# An antibody Fv against a STAS-like protein from Pasteurella multocida

The target is a STAS-like domain-containing protein from Pasteurella multocida: MKRKQMTNEIKIYVKDFSDDPFGRDDNDGPFNGDKFRREYLSDAFKKFDKIIVDFDGLQAFPGTSFIGSAFVGLMTIDKIPYQTILSKLEVLPKDSVYPETVKIILNTQRHLTIGRL

The starting design is an antibody Fv: VH: DVQLQESGPSLVKPSQTLSLTCSVTGDSGRALKVSWIRKFPGNRLEYMGYVTPFGKTDYNPSLKSRISITRDTSKNQYYLDLNSVTTEDTATYYCANLPRGYWGQGTLVTVSA VL: DIVLTQSPATLSVTPGNSVSLSCRASQSVGKYLHWYQQKSHESPRLLIKFGKKLQSGIPSRFSGSGSGTDFTLSINSVETEDFGMYFCQQELALPYTFGGGTKLEIK

Modelled complex:
């Protein structure tokens, strides 16, 4: 069987972590952005070439604190360069607020990885 | 349309290791967190712990010295190992993804000499 | 560990009547309380999440209320398929814990 060129890819549904995620860290609640990063995103970015994060099906918008802890923490805690995150990350649903929200939050904080590690 | 199914021996002798498999079908690309829960005779439910698709675990402290939850992503299978069992470990064992409410059918494991 | 106390332990009801089942937590669990139904020889079935969110496929006669320490599952006009065990479960802190259950049985 002819094998096509394959991107090593994973799709992560935030709903599988929690359908009502919220907050920055354990002080804010049990399904927070730091925990989502630790349990899902950190290893996904280490092991895969493309990471799809799908926010479909949540009860409510998890808040910019959740998104910040989850995605900015990849730069500040996991030490993943901003450009690497941009190159690997796709956010769904495409016609939702999530792709632009994540992009803005990452871009605003992109300096946190320069010269720090 | 994700399905979970437990498998393993129904009878285990005291002091041995209880080993169960959770097989996940229905969505091969899905990154699931899998929990193990058991129901004792008398209908008491106990949460045992979970494993993420990336191997991160967190265990019930009462079991931490005896439990291991692992996974094989190539087979989409999740494993429970419980060491040094006694008759008090007799229970129906379930694997589950709690956020979505997906539960396996359960498997009764009897610990008896 | 957070202890969940369910009352009553057994509730006998004639089909068509309405009932309420109580779950009380030993400390606040916020909204992180879920309700399950389990019939004989079946797996637990998730009914209500976060105290009040009815799950897909669950009849509208089921409802949940409460937050913090006091939670109620209500069944309006009980049907014969509703008989079985009902458990609450907290998801605020590990280890997650379950209540001892309420058995709903035909009067």
């Amino acid at each position: 069987m002819k094998r096509k060129q394959m991107t090593n890819e994973i799709k992560i549904y935030v709903k599988d972590f929690s359908d009502d995620p919220f907050g920055r860290d354990d002080n804010d609640g049990p399904f927070n952005g730091d925990k989502f990063r630790r349990e899902y995103l950190s290893d996904a970015f280490k092991k895969f070439d493309k990471i799809i994060v799908d926010f479909d099906g949540l009860q409510a918008f998890p808040g910019t604190s959740f998104i910040g802890s989850a995605f900015v923490g990849l730069m500040t805690i996991d030490k993943i360069p901003y450009q690497t995150i941009l190159s690997k990350l796709e956010v769904l649903p495409k016609d939702s607020v999530y792709p632009e929200t994540v992009k803005i939050i990452l871009n605003t904080q992109r300096h946190l990885t320069i010269g720090r590690l | 349309d994700v399905q979970l199914q437990e498998s393993g021996p129904s009878l285990v002798k005291p002091s041995q290791t209880l080993s169960l498999t959770c097989s996940v079908t229905g969505d091969s690309g899905r990154a699931l967190k899998v929990s193990w829960i058991r129901k004792f005779p008398g209908n008491r439910l106990e949460y045992m712990g979970y494993v993420t698709p990336f191997g991160k675990t967190d265990y019930n402290p009462s079991l931490k010295s005896r439990i291991s939850i692992t996974r094989d992503t190539s087979k989409n299978q999740y494993y429970l190992d419980l060491n040094s069992v006694t008759t008090e470990d007799t229970a129906t064992y379930y694997c589950a993804n709690l956020p979505r409410g997906y539960w396996g059918q359960g498997t009764l494991v009897t610990v008896s000499a | 560990d957070i202890v969940l106390t369910q009352s009553p332990a057994t509730l006998s009801v004639t089909p068509g009547n309405s009932v309420s089942l109580s779950c009380r937590a030993s400390q606040s669990v916020g909204k992180y309380l879920h309700w399950y139904q389990q019939k004989s020889h079946e797996s637990p079935r998730l009914l209500i999440k976060f105290g009040k969110k009815l799950q897909s496929g669950i009849p509208s006669r089921f409802s949940g209320s409460g937050s913090g320490t006091d939670f109620t599952l209500s069944i309006n006009s009980v049907e014969t398929e509703d008989f079985g065990m009902y458990f609450c479960q907290q998801e605020l802190a590990l280890p997650y814990t379950f209540g001892g259950g309420t058995k709903l049985e035909i009067k």

Numbering runs sequentially along each chain, without an antibody scheme. Every structure and outcome here is a model's prediction, and none is measured.

The heavy chain meets the target's I10–Y13 strand, the helical turn at K15–F17, and the helical stretch carrying E39, Y40, D43 and A44. The light chain covers loops bearing target D19, D20, P30, F31 and Q59. Each mutant is built on, and compared with, the working design, meaning the best so far.

## The target's aspartates and neighbouring surfaces

Predicted binding after heavy-chain A31E, heavy-chain P99N and light-chain K31Q is worse than that of the starting design. The asparagine hydrogen-bonds to the backbone of target D16 and F17, but the glutamate leaves target I10 and the glutamine gives up a salt bridge to D20. Those losses may outweigh the new bonds.

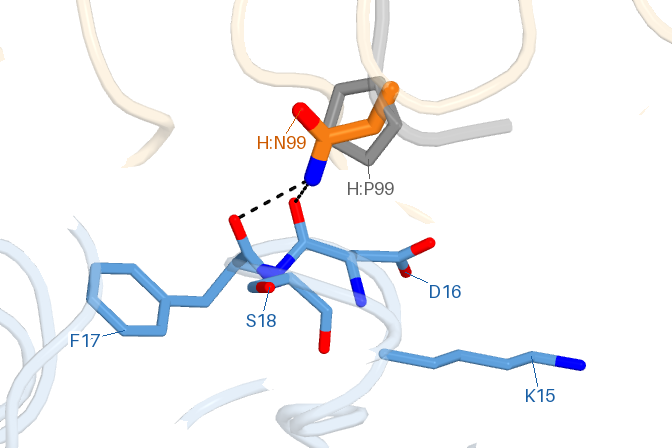
Heavy-chain P99N beside target K15–S18, with the old side chain gray, the new one orange and target residues blue. These views use one predicted model apiece and draw its polar contacts as dashes; the description keeps to bonds found in a majority of the models.

If light-chain K53H were made, modelled binding would probably be unchanged. Histidine in CDR-L2 rests against target Q59 just as lysine does, so this contact seems not to need a full positive charge.

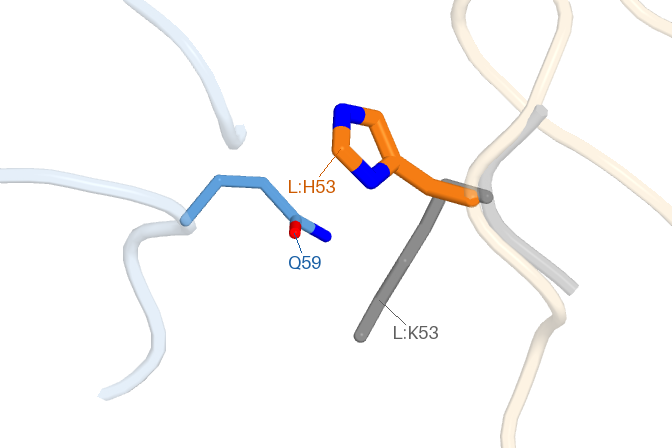
Light-chain K53H beside target Q59.

My read on heavy-chain A31L and K33M, both in CDR-H1: probably a loss in predicted affinity. Leucine keeps alanine's contact with target I10, and methionine, like lysine, only grazes E39 and Y40. Heavy-chain F54 loses target F48, but the contacts do not identify the substitution responsible.

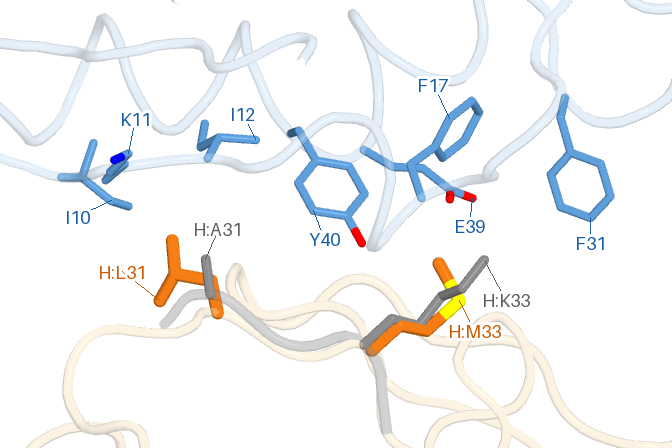
Heavy-chain A31L and K33M near target I10, E39 and Y40.

With heavy-chain G29T, heavy-chain T52K and light-chain F50Y in place, the modelled Fv binds about as well as before. Threonine reaches target Y13, lysine pairs with E39, and tyrosine hydrogen-bonds to D19. Meanwhile heavy-chain Y50 stops packing against target E39 and heavy-chain K56 loses its bridge to D43, so gains and losses may cancel.

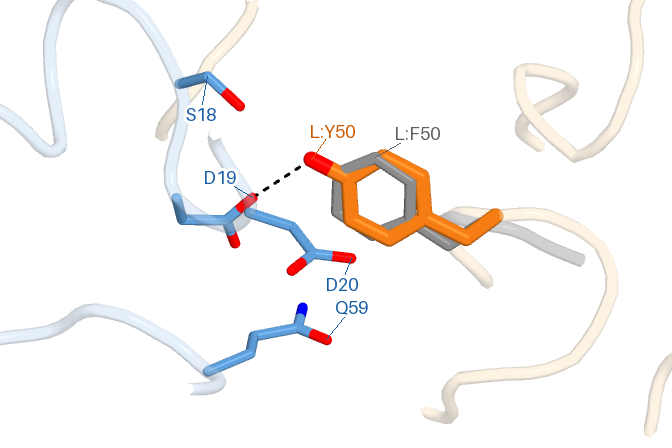
Light-chain F50Y near target D19, D20 and Q59.

Predicted binding after light-chain Y32Q is worse than that of the working design. The CDR-L1 tyrosine covers target P30 and F31, whereas glutamine reaches only P30. A broad aromatic face probably suits these two rings better than a flexible amide does.

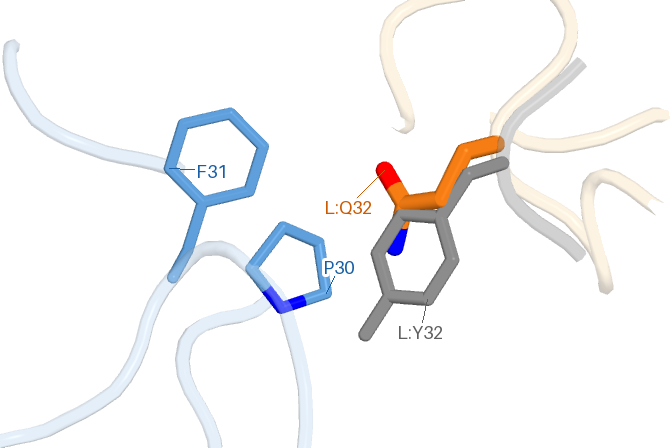
Light-chain Y32Q beside target P30 and F31.

If heavy-chain R100N were made, computed binding would probably improve. The CDR-H3 arginine forms a salt bridge with target D16 but also lies against the positively charged K15. Asparagine keeps a hydrogen bond to D16 without that repulsion, which likely explains the gain. This mutant becomes the working design.

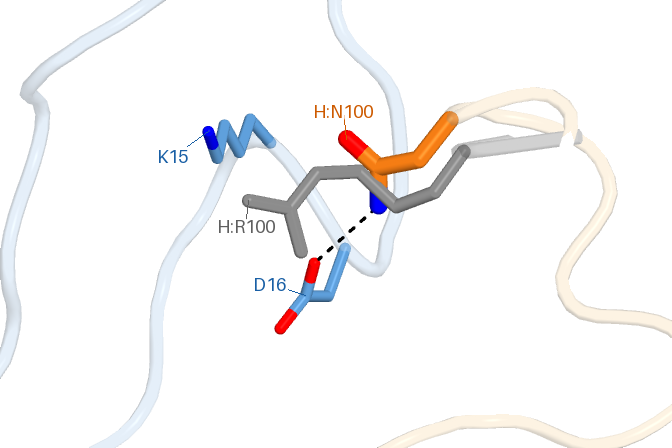
Heavy-chain R100N beside target K15 and D16.

## Around the E39–Y40 helix and the P30–F31 loop

My read on heavy-chain T52A, heavy-chain P53I and light-chain Y32P: probably lower predicted affinity. Alanine and isoleucine preserve the CDR-H2 contacts with target E39 and Y40. The light-chain proline, however, lets go of target P30 and F31, and light-chain L92 also leaves P30. Uncovering that loop is a plausible cost, though the substitutions are not separated.

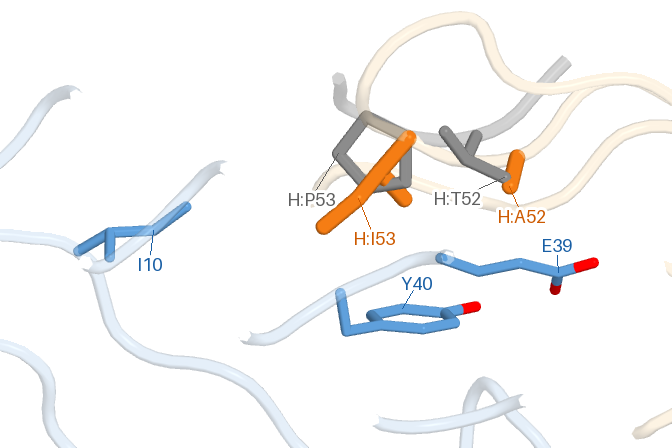
Heavy-chain P53I and T52A near target I10, E39 and Y40.

With light-chain K53R, E91S and L92N in place, the Fv is expected to bind much the same. Arginine still lies against target Q59, and serine still meets F31. Asparagine only brushes target P30, so the closer leucine contact from CDR-L3 appears dispensable.

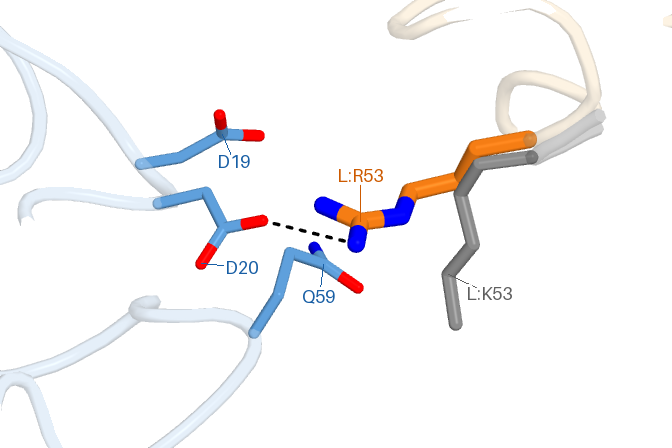
Light-chain K53R near target D19, D20 and Q59.

Predicted binding after heavy-chain A31L and T52A is better than that of the working design, and both are carried forward. The positions keep their partners, target I10 and E39, while heavy-chain F54 gains target K47. Leucine offers the strand more nonpolar surface, and alanine may let CDR-H2 settle closer. Each also appears in an earlier losing combination, and neither is tested alone.

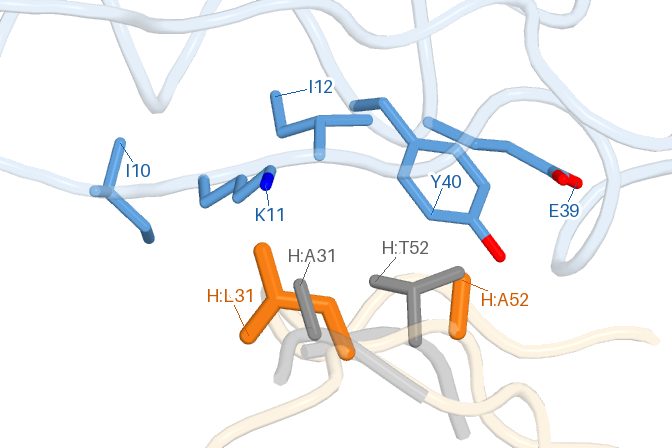
Heavy-chain A31L and T52A near target I10, I12, E39 and Y40.

If heavy-chain Y50H, A52N and N100W were made, modelled binding would probably suffer. Tryptophan hydrogen-bonds to target D16 and the K15 backbone, and asparagine to the E39 backbone. But histidine loses the tyrosine's hydrogen bond and packing with target E39, and heavy-chain F54 loses K47 and F48. The added bonds apparently cannot repay a looser hold on the helix.

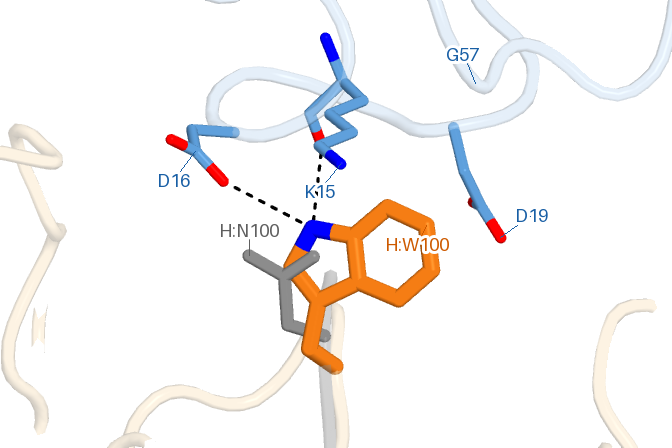
Heavy-chain N100W near target K15, D16 and D19.

My read on heavy-chain A52P, P53D and F54L: probably a large drop in predicted affinity. Phenylalanine sits among target I10, Y40, D43, A44, K47 and F48, while leucine merely skims D43 and K46. Proline nearly loses target E39, and the aspartate meets R38 instead of Y40. The Fv shifts, making backbone hydrogen bonds to target K11 that seem a poor exchange for the vacated pocket.

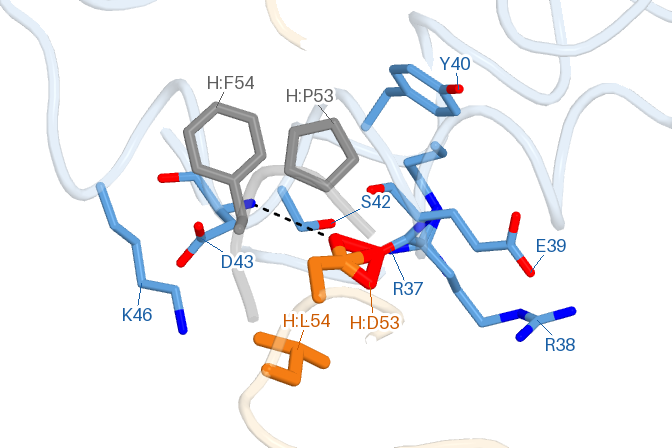
Heavy-chain F54L and P53D near target R38, E39, Y40 and D43, with the old binder laid onto the new pose.

With heavy-chain R30N, heavy-chain F54W and light-chain F50Y in place, the modelled Fv binds far worse. Asparagine abandons the arginine's packing against target Y13 and its salt bridge to D16. Tryptophan stays in the pocket and hydrogen-bonds to the target Y40 backbone, but loses I10; tyrosine again bonds to D19. I suspect the heavy-chain substitutions, without being able to divide the blame.

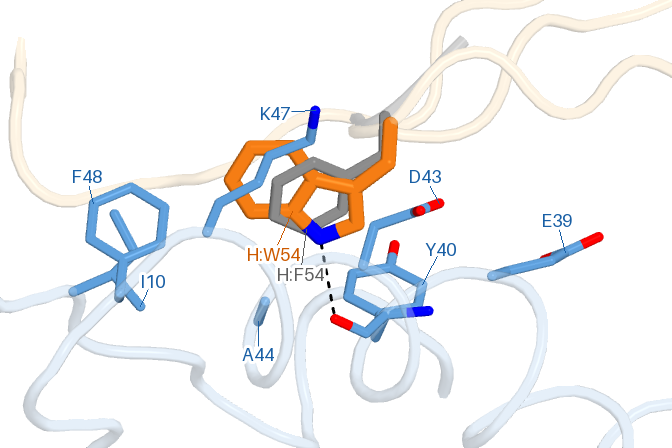
Heavy-chain F54W among target I10, Y40, D43, A44, K47 and F48.

## The light-chain rim and the heavy-chain loops

Predicted binding after heavy-chain K56I, heavy-chain P99A and light-chain K53R is better than that of the working design, so all three stay. Isoleucine trades a salt bridge with target D43 for packing along E39 as well as R38, and alanine eases away from D16. Arginine now pairs with target D19 and hydrogen-bonds to Q59. It makes neither bond in its earlier, neutral combination, so any benefit probably depends on context.

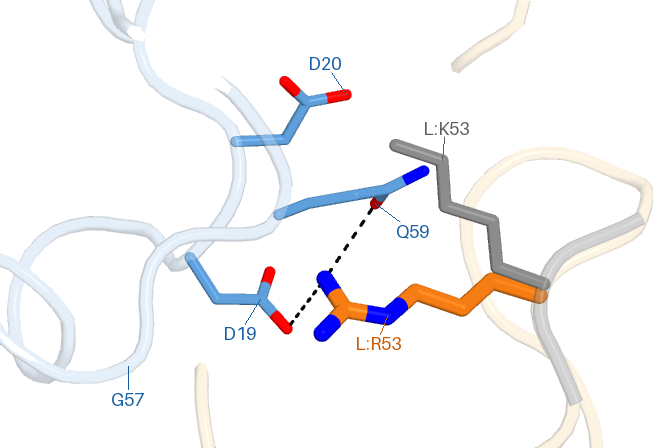
Light-chain K53R near target D19, D20 and Q59.

If light-chain Y32W and F50W were made, computed binding would probably stay where it is. W32 covers target P30 and F31 as tyrosine does, and W50 keeps D20 while adding F31. Larger rings seem tolerated here, with no evident reward.

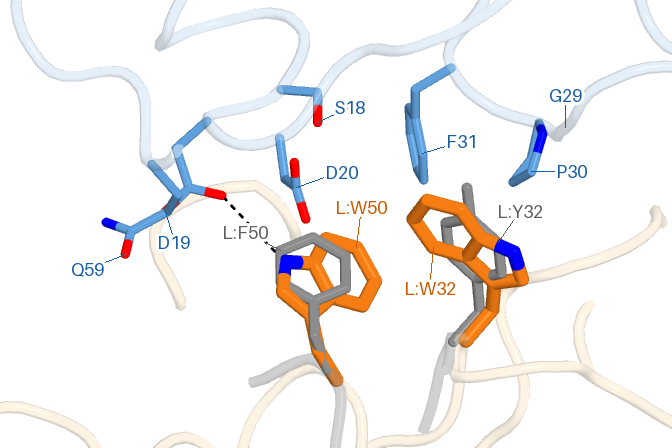
Light-chain Y32W and F50W near target D20, P30 and F31.

My read on heavy-chain A52L, heavy-chain P53R and light-chain Y32V: probably a large loss in predicted affinity. Leucine reaches target E39 and Y40, but arginine finds no stable partner and valine loses F31. Heavy-chain Y50 also stops packing against target E39, and light-chain K31 loses its bridge to D20, so both chains are disturbed.

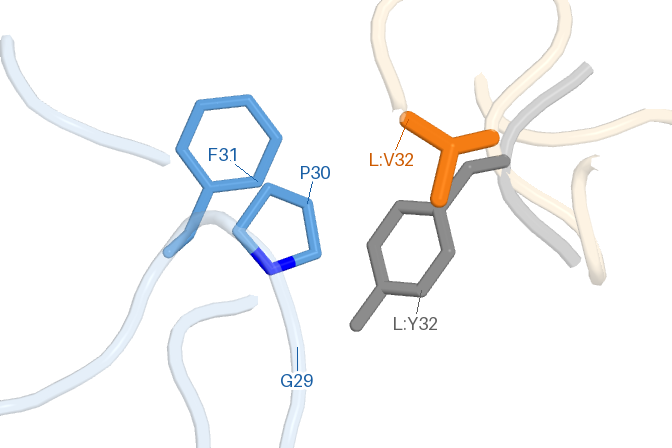
Light-chain Y32V near target G29, P30 and F31.

With heavy-chain P53R alone in place, the Fv is expected to bind far worse than the working design. Arginine keeps target Y40 and adds I10, while heavy-chain I56 loses target R38, which hardly explains so large a drop. Every mutant replacing this proline fares worse, so I infer that its rigid ring shapes the turn presenting heavy-chain F54.

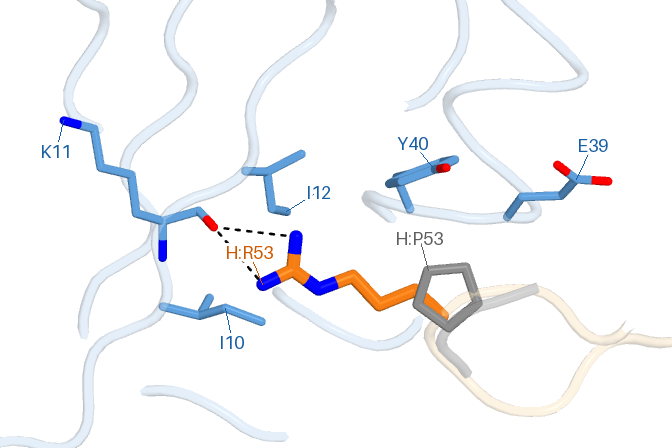
Heavy-chain P53R near target I10, E39 and Y40.

Predicted binding after light-chain L92I is on par with that of the working design. Both isomers only graze target P30, leaving little for a change in branching to affect.

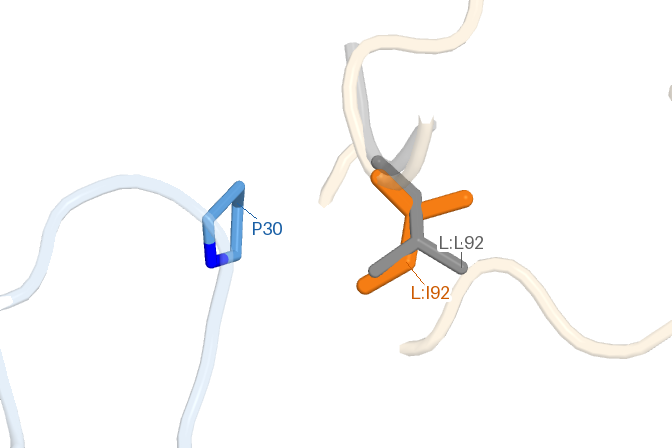
Light-chain L92I beside target P30.

If heavy-chain K33T were made, modelled binding would probably be unaffected. The lysine, which by now forms a salt bridge with target E39, gives way to a threonine that hydrogen-bonds to Y40, while heavy-chain L31 loses its Y40 contact. The exchange looks even, and lysine stays.

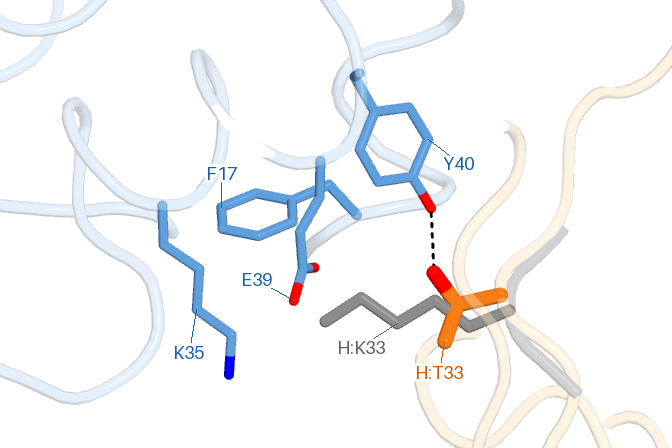
Heavy-chain K33T near target E39 and Y40.

## What the target wants from a binder

The best design carries heavy-chain A31L, T52A, K56I, P99A and R100N with light-chain K53R, and is predicted to bind far better than the start.

Its sequence is: VH: DVQLQESGPSLVKPSQTLSLTCSVTGDSGRLLKVSWIRKFPGNRLEYMGYVAPFGITDYNPSLKSRISITRDTSKNQYYLDLNSVTTEDTATYYCANLANGYWGQGTLVTVSA VL: DIVLTQSPATLSVTPGNSVSLSCRASQSVGKYLHWYQQKSHESPRLLIKFGKRLQSGIPSRFSGSGSGTDFTLSINSVETEDFGMYFCQQELALPYTFGGGTKLEIK

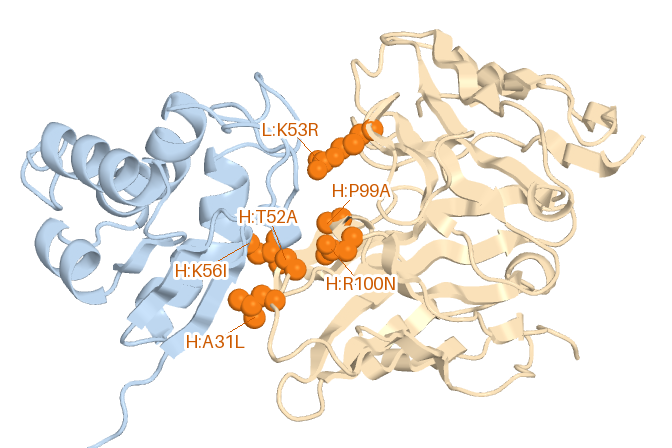
The final complex, with the target pale blue, the binder pale orange and side chains that differ from the start as orange spheres.

The predictions favor a CDR-H2 that fits closely against the target helix: heavy-chain F54 in the pocket between target I10, Y40 and F48, heavy-chain P53 beside it, and heavy-chain Y50 bonded to target E39. Nonpolar heavy-chain L31, A52 and I56 surround these, though their support, like that for heavy-chain F54 and Y50, comes from combined substitutions.

At heavy-chain 100 they favor a neutral hydrogen-bonding side chain that reaches target D16 without repelling K15. Light-chain 32 wants an aromatic ring over target P30 and F31. Basic residues suit the exposed carboxylates, with heavy-chain R30 facing target D16, light-chain K31 facing D20, and light-chain K49 and R53 facing D19. Light-chain 50 accepts different aromatics, and light-chain 92 is forgiving.

The predictions argue against replacing heavy-chain P53, removing the ring at light-chain 32, placing positive charge beside target K15, or adding hydrogen bonds at the expense of packing against the helix.